Target, a helix-turn-helix domain protein from Clostridium: MKLCRNLFGDIIKNKRVILNLSQEELVAKLNLLGLEINQSDLSRIESLKRPLYDYELYCFCKILDINIDQFISYDMTTLLSEITMK

Starting nanobody, numbered sequentially along the chain: EVQLQESGGGLVQAGGSLRLSCAASGSISSAIQIGWYRQAPGKQREVVAVILGAEDINYVDSVKGRFTISRDNAKNTVYLQMNSLKPEDTAVYYCNVRFIGYPSYREWGKGTLVTVSS

Modelled complex:
């Protein structure tokens, strides 16, 4: 099983593009919140090639107006058993 | 895995309308993102419209007011109603369905070609 550490990078990319923000503009907004990432980090996050940490996701949701509640109703039991099971 | 088949493309005059369909081989009711994307010749595939969760509908500016994304969970089908078509809408259109637990459902279908003549 492939370990997944980034569930939302593709959604982040879509919202950024829909809001007409360049990667550099989004990075600037994130840096203003105190999240120290660069454009290369963002590119890897959006392509699912880099882990996405919970504090980073918080910042993305604030800036991109993503309501995480819309995903809570999904059954995550299978995913969690695949990535956290020891 | 869920297979996707796009249809409804064709040649249409500027100002015309088309309705694209995307038939899924399985349930789409639990998808966390459903979207339409397009790829013009020689360009990268780009997002056109998405539904996040059940009801959060988003469009790129170039199609707002002209395109409508919708879904019919009972038929496992996604739609894109395209009105007031312009030559710059010419592209192969793809649908994609993203489920939780699979961070990227990257298998793209063949798409459906939309050609808008001026």
């Amino acid at each position: 099983m492939k370990l997944c550490r980034n569930l939302f990078g593709d959604i982040i990319k879509n919202k950024r593009v829909i809001l007409n923000l360049s990667q550099e503009e989004l990075v600037a907004k994130l840096n203003l919140l105190g999240l120290e990432i660069n454009q290369s980090d963002l590119s890897r996050i959006e392509s699912l090639k880099r882990p996405l940490y919970d504090y980073e996701l918080y910042c993305f949701c604030k800036i991109l107006d993503i309501n995480i509640d819309q995903f809570i109703s999904y059954d995550m039991t299978t995913l969690l058993s695949e990535i956290t099971m020891k | 895995e869920v297979q996707l088949q796009e249809s409804g493309g064709g040649l249409v005059q500027a100002g015309g309308s088309l309705r694209l369909s995307c038939a899924a081989s399985g349930s789409i009711s639990s998808a966390i993102q459903i979207g339409w994307y397009r790829q013009a010749p020689g360009k990268q595939r780009e997002v056109v419209a998405v539904i996040l969760g059940a009801e959060d509908i988003n469009y790129v500016d170039s199609v707002k007011g002209r395109f409508t994304i919708s879904r019919d969970n009972a038929k496992n089908t996604v739609y894109l109603q395209m009105n007031s078509l312009k030559p710059e809408d010419t592209a192969v259109y793809y649908c994609n369905v993203r489920f939780i637990g699979y961070p990227s459902y990257r298998e793209w279908g063949k798409g459906t070609l939309v050609t808008v003549s001026s």

None of these binders was made or assayed, so all structures and binding effects are predictions.

## Variant 1: positions 53 and 59

The predicted affinity of the variant with arginine in place of Gly53 and histidine in place of Tyr59 came out behind the starting design's. In CDR2, Arg53 gained hydrogen bonds to target Gln70 and the Ile72 backbone, while position 59 still only grazed target Ile18. Binder Ile32 lost target Phe71 and binder Leu52 lost target Ile11, suggesting that the polar gains cost hydrophobic packing. The start remained the working design.

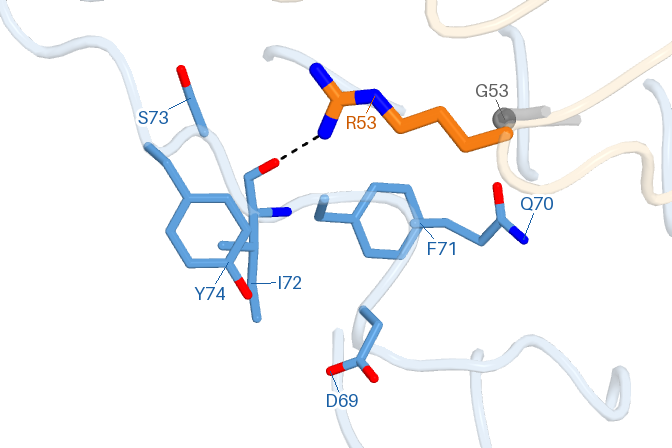
Arginine in place of Gly53 near target Gln70 and Ile72, with the old side chain gray, the new one orange and target residues blue. In every panel, a dashed line is a polar contact in that particular model; some don't hold up in repeat predictions, and the text doesn't count them.

## Variant 2: positions 52, 98, 101 and 103

Grafting on histidine in place of Leu52, phenylalanine in place of Arg98, methionine in place of Gly101 and tryptophan in place of Pro103 greatly loosened the predicted grip. No reliable pose emerged. Leu52 had rested against target Ile11 and Lys15, and Arg98 had formed a salt bridge with target Asp10; disturbing either may have mattered.

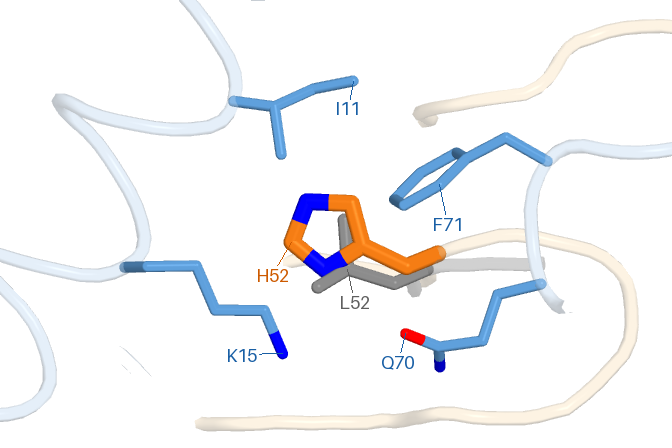
Histidine in place of Leu52, with target Ile11 and Lys15.

## Variant 3: positions 31 and 101

With phenylalanine in place of Ala31 and glutamate in place of Gly101, the modelled complex seemed more loosely bound. Position 31 kept its backbone hydrogen bond to target Tyr74 but gained nothing from the ring, and Glu101 only skimmed target Thr78 and Leu79. Lost packing of binder Gln33 on target Ile11, and binder Leu52 on target Lys15, may explain the decline.

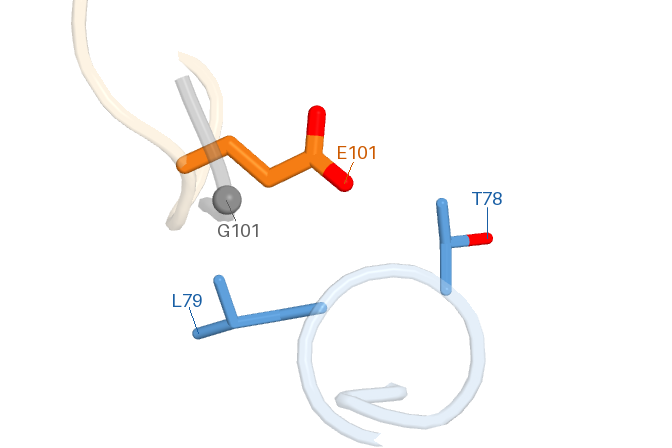
Glutamate in place of Gly101, with target Thr78 and Leu79.

## Variant 4: positions 30, 100 and 106

The variant with threonine in place of Ser30, proline in place of Ile100 and leucine in place of Arg106 came out far behind in predicted affinity. It could not be placed with confidence. Of the replaced residues, only Ile100 had packed on the target, at Tyr74 and Met76. Proline may have sacrificed that packing or distorted CDR3.

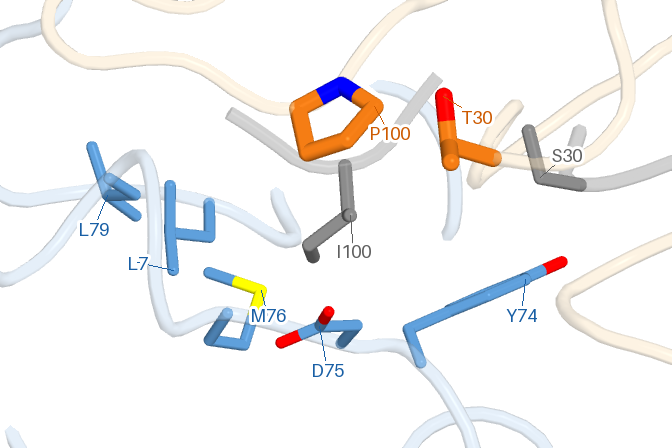
Proline in place of Ile100 and threonine in place of Ser30, with target Tyr74 and Met76.

## Variant 5: positions 56, 98, 101 and 103

Introducing arginine in place of Asp56, glutamate in place of Arg98, tyrosine in place of Gly101 and valine in place of Pro103 sharply loosened the computed grip. The pose was uncertain. Glutamate would put a negative charge where Arg98 had paired with target Asp10, making repulsion a plausible contributor.

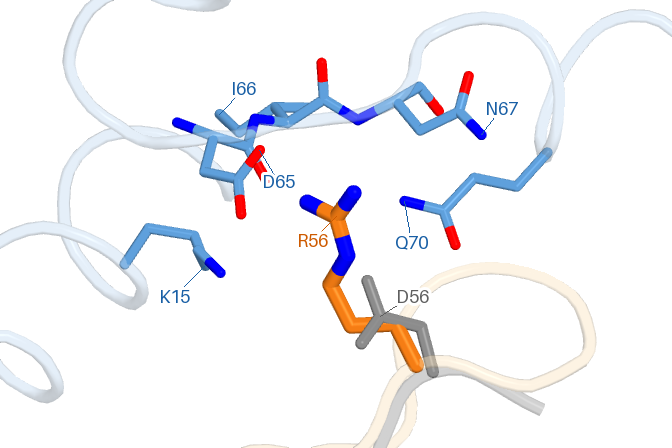
Arginine in place of Asp56, laid onto the earlier design's pose near target Lys15 and Gln70.

## Variant 6: positions 33, 52 and 53

With glutamate in place of both Gln33 and Gly53, and phenylalanine in place of Leu52, the predicted complex seemed much more loosely bound. No dependable structure resulted. Gln33 and Leu52 had both lain against target Ile11, where added charge and bulk may have fitted poorly.

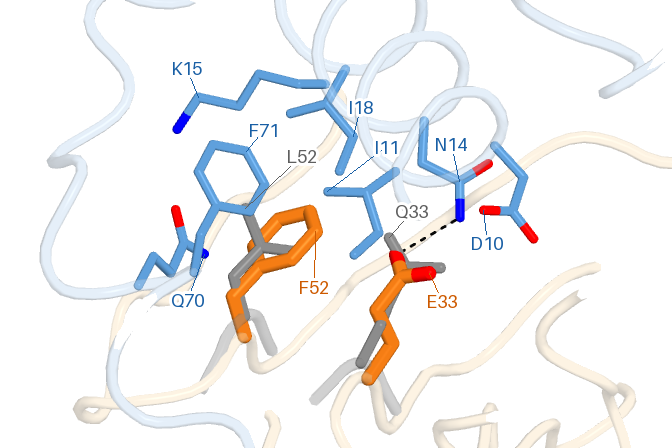
Phenylalanine in place of Leu52 and glutamate in place of Gln33, with target Asp10, Ile11 and Asn14.

## Variant 7: positions 30 and 52

The predicted affinity of the variant with asparagine in place of Ser30 and isoleucine in place of Leu52 came out ahead. Ser30 had only brushed target Tyr74, whereas the longer Asn30 packed against it and Asp75. Ile52 kept leucine's partners. Elsewhere, binder Ile32 reached target Phe8 and binder Asp56 formed a salt bridge with target Lys15, though binder Ala31 and Val60 lost contacts. The loops may have settled differently, and both mutations entered the working design.

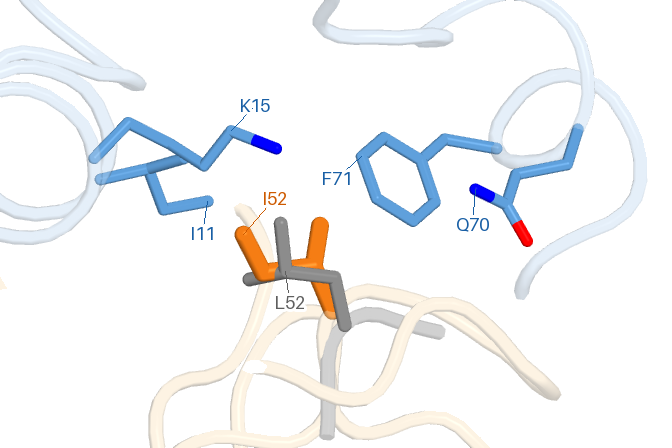
Isoleucine in place of Leu52, with target Ile11 and Lys15.

## Variant 8: positions 53, 55, 103 and 104

Grafting on isoleucine in place of Gly53, serine in place of Glu55, leucine in place of Pro103 and lysine in place of Ser104 improved the predicted grip. Where glycine had made little contact, Ile53 nestled against target Phe8, Ile11, Ile68, Gln70 and Phe71, a largely hydrophobic patch suited to an aliphatic side chain. Leu103 added packing on target Cys4 and Leu79, while Ser55 and Lys104 hardly engaged. The nonpolar gains probably mattered most, although neither was isolated. All four mutations were carried forward.

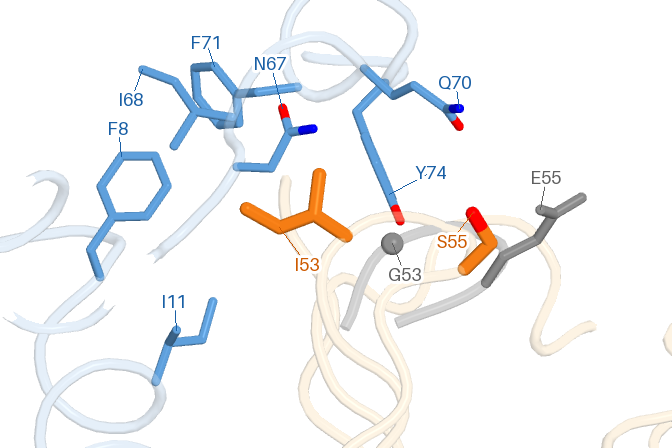
Isoleucine in place of Gly53 and serine in place of Glu55, with target Phe8, Ile68 and Phe71.

## Variant 9: positions 33, 53 and 56

With methionine in place of Gln33, glycine in place of Ile53 and glutamine in place of Asp56, the modelled complex seemed far more loosely bound. Met33 touched target Asp10 and Asn14 but lacked glutamine's hydrogen bonds to them, and Gly53 vacated the hydrophobic patch. Gln56 exchanged the salt bridge with target Lys15 for hydrogen bonds to the target backbone at Asp65 and Asn67, which apparently could not compensate.

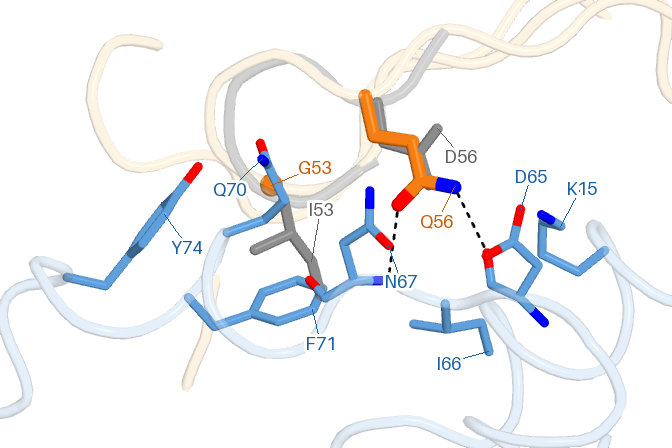
Glycine in place of Ile53 and glutamine in place of Asp56, with target Asn67, Gln70 and Phe71.

## Variant 10: positions 54, 56 and 100

The variant with lysine in place of Ala54, glutamine in place of Asp56 and leucine in place of Ile100 came out ahead in computed affinity. The long Lys54 extended packing from target Gln70 to Ser73 and Tyr74. Gln56 again gave up the salt bridge and bonded to the backbone of target Asn67, so it was probably not the main problem in variant 9. Leu100 retained target Phe71, Tyr74 and Met76 and added Leu7. All three mutations joined the working design.

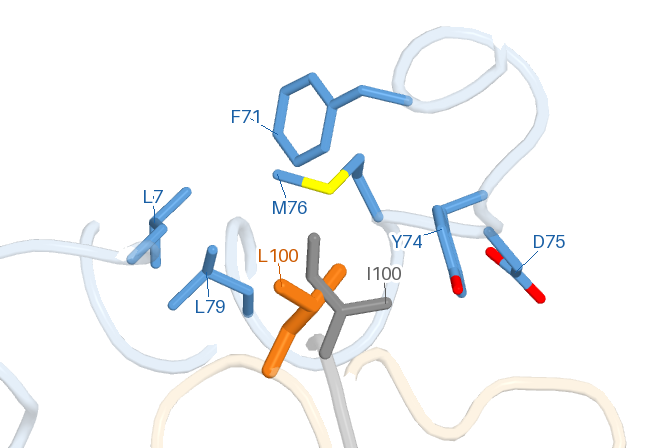
Leucine in place of Ile100, with target Leu7, Phe71, Tyr74 and Met76.

## Variant 11: positions 50 and 54

Putting serine in place of both Val50 and Lys54 greatly loosened the predicted grip. Ser50 traded packing on target Asn14 for a hydrogen bond, and Ser54 no longer packed against target Ser73 or Tyr74. Binder Asn30 also lost its packing on target Asp75. Small polar residues seemingly covered too little surface here.

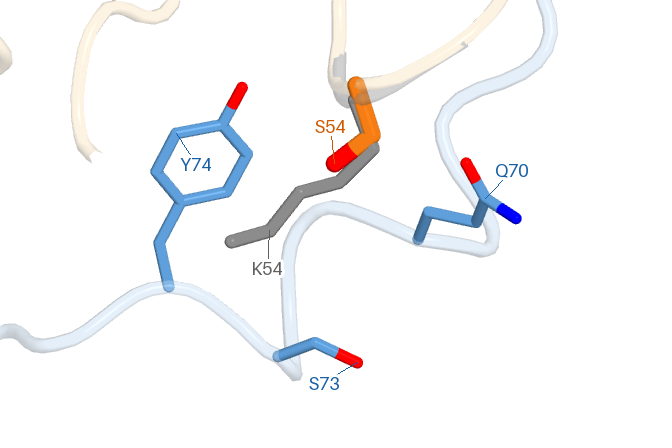
Serine in place of Lys54, with target Gln70, Ser73 and Tyr74.

## Variant 12: positions 32, 52, 100 and 102

With leucine in place of both Ile32 and Ile52, phenylalanine in place of Leu100 and arginine in place of Tyr102, the computed complex seemed much more loosely bound. The new leucines kept the same partners, Phe100 exchanged target Leu7 for Leu79, and Arg102 lost tyrosine's contact with target Met1. These modest changes did not explain so large a drop.

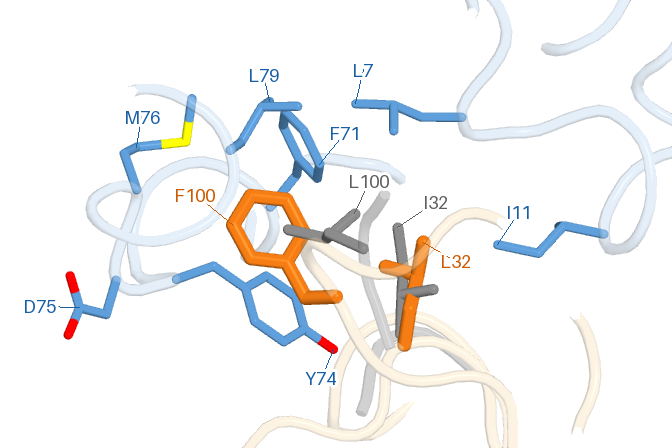
Phenylalanine in place of Leu100 and leucine in place of Ile32, with target Leu7, Phe71 and Leu79.

## Variant 13: positions 30, 52, 56 and 100

The predicted affinity of the variant with serine in place of Asn30, leucine in place of Ile52, glutamate in place of Gln56 and glycine in place of Leu100 came out far behind. Its binding geometry was unresolved. Glycine removed the side chain spanning target Leu7, Phe71, Tyr74 and Met76, a likely cost, but the mutations from variant 7 were also undone.

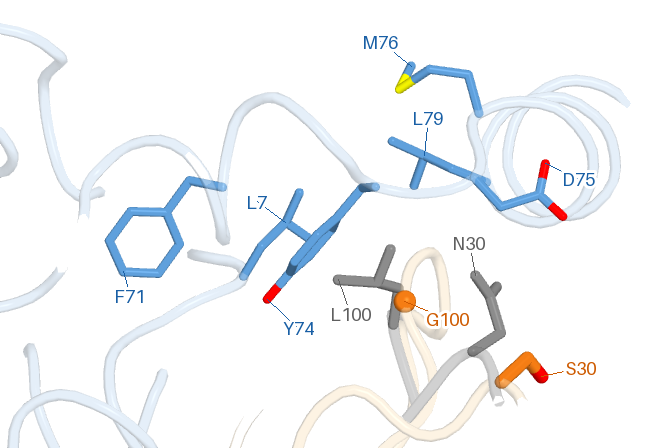
Glycine in place of Leu100 and serine in place of Asn30, with target Tyr74, Asp75 and Met76.

## Variant 14: positions 32, 58, 98 and 105

Grafting on leucine in place of both Ile32 and Arg98, aspartate in place of Asn58 and threonine in place of Tyr105 left the predicted grip about unchanged. Leu98 lost arginine's bonds to target Asp10 and the Leu7 backbone, but binder Arg106 took over the salt bridge. Asp58 paired with target Lys15, and Leu32 reached target Leu7. Gains and losses may have cancelled, and the mutations were not kept.

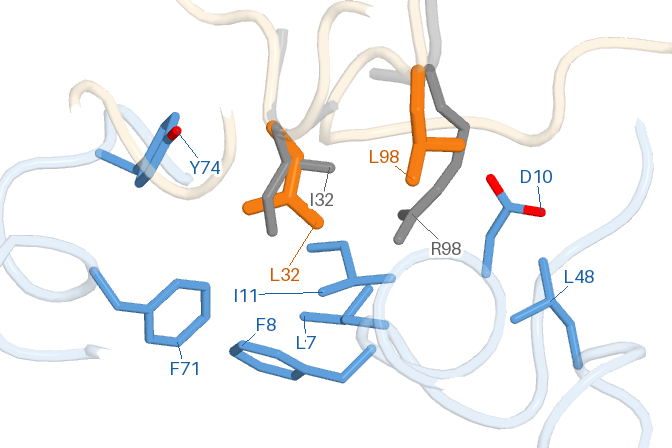
Leucine in place of both Ile32 and Arg98, with target Leu7, Asp10 and Ile11.

## Variant 15: positions 31 and 103

With methionine in place of Ala31 and glutamine in place of Leu103, the modelled complex seemed more loosely bound. Met31 offered only the existing backbone bond to target Tyr74. The polar Gln103 kept target Cys4 but lost Leu3, and binder Asn30 stopped packing against target Asp75. Either mutation could have been responsible.

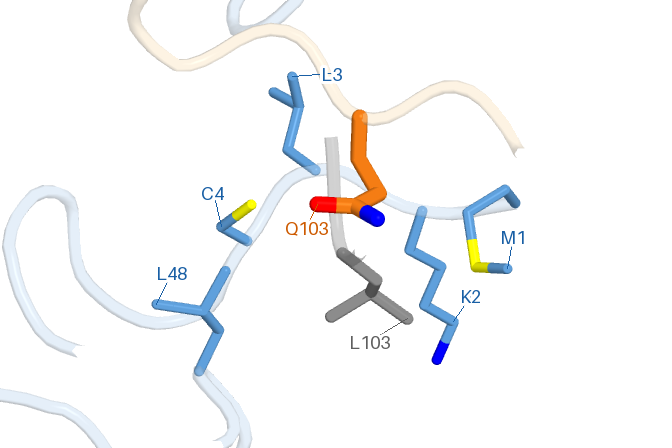
Glutamine in place of Leu103 near target Leu3 and Cys4, with the old binder laid onto the new pose.

## Variant 16: positions 54, 58, 98 and 103

The variant with valine in place of Lys54, phenylalanine in place of Asn58, glutamine in place of Arg98 and alanine in place of Leu103 came out behind in predicted affinity. Val54 lost target Ser73, Ala103 fell short of packing on target Leu3 and Cys4, and Phe58 found no new partner. Gln98 gave up the salt bridge to target Asp10, although binder Lys104 supplied a replacement. Reduced packing may have tipped the balance.

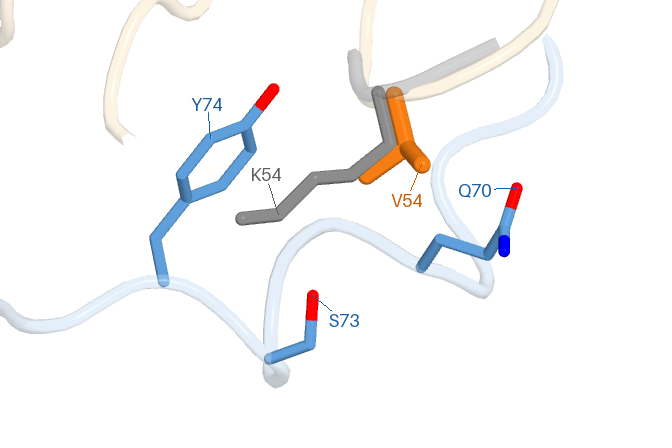
Valine in place of Lys54, with target Gln70, Ser73 and Tyr74.

## What the predictions favored

Variant 10 was the best overall and was predicted to bind far better than the start. It carried Asn30, Ile52, Ile53, Lys54, Ser55, Gln56, Leu100, Leu103 and Lys104.

Final sequence: EVQLQESGGGLVQAGGSLRLSCAASGSISNAIQIGWYRQAPGKQREVVAVIIIKSQINYVDSVKGRFTISRDNAKNTVYLQMNSLKPEDTAVYYCNVRFLGYLKYREWGKGTLVTVSS

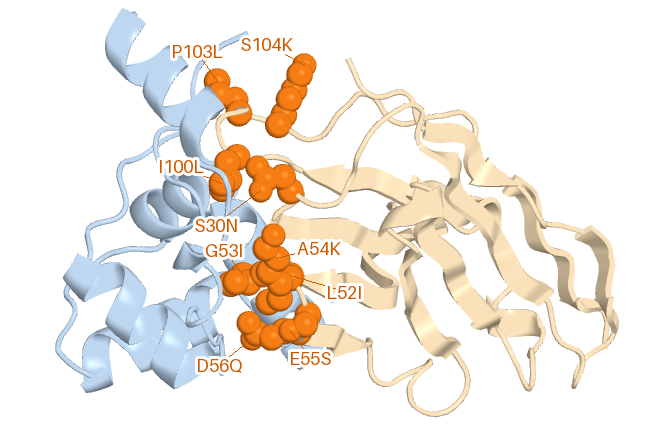
The final complex, with the target pale blue, the binder pale orange and side chains that differ from the start as orange spheres.

Because mutations always came in groups, preferences at single positions were inferred. The predictions favored aliphatic side chains at binder positions 32, 52, 53 and 100, covering the target's hydrophobic surface around Leu7, Phe8, Ile11, Ile68, Phe71, Tyr74 and Met76. They also favored a long side chain at 54, lying along target Ser73 and Tyr74, and leucine at 103 against target Leu3 and Cys4.

Around that core, the favored designs used amides for hydrogen bonding: binder Gln33 to target Asp10 and Asn14, and binder Asn30 and Gln56 to the target backbone. Target Asp10 appeared to want a positive partner, though not necessarily binder Arg98.

The predictions argued against combinations that put bulk at binder position 31, charge at 53, serine at 50 and 54, proline, glycine or phenylalanine at 100, or glutamine or alanine at 103. New hydrogen bonds generally did not make up for lost packing.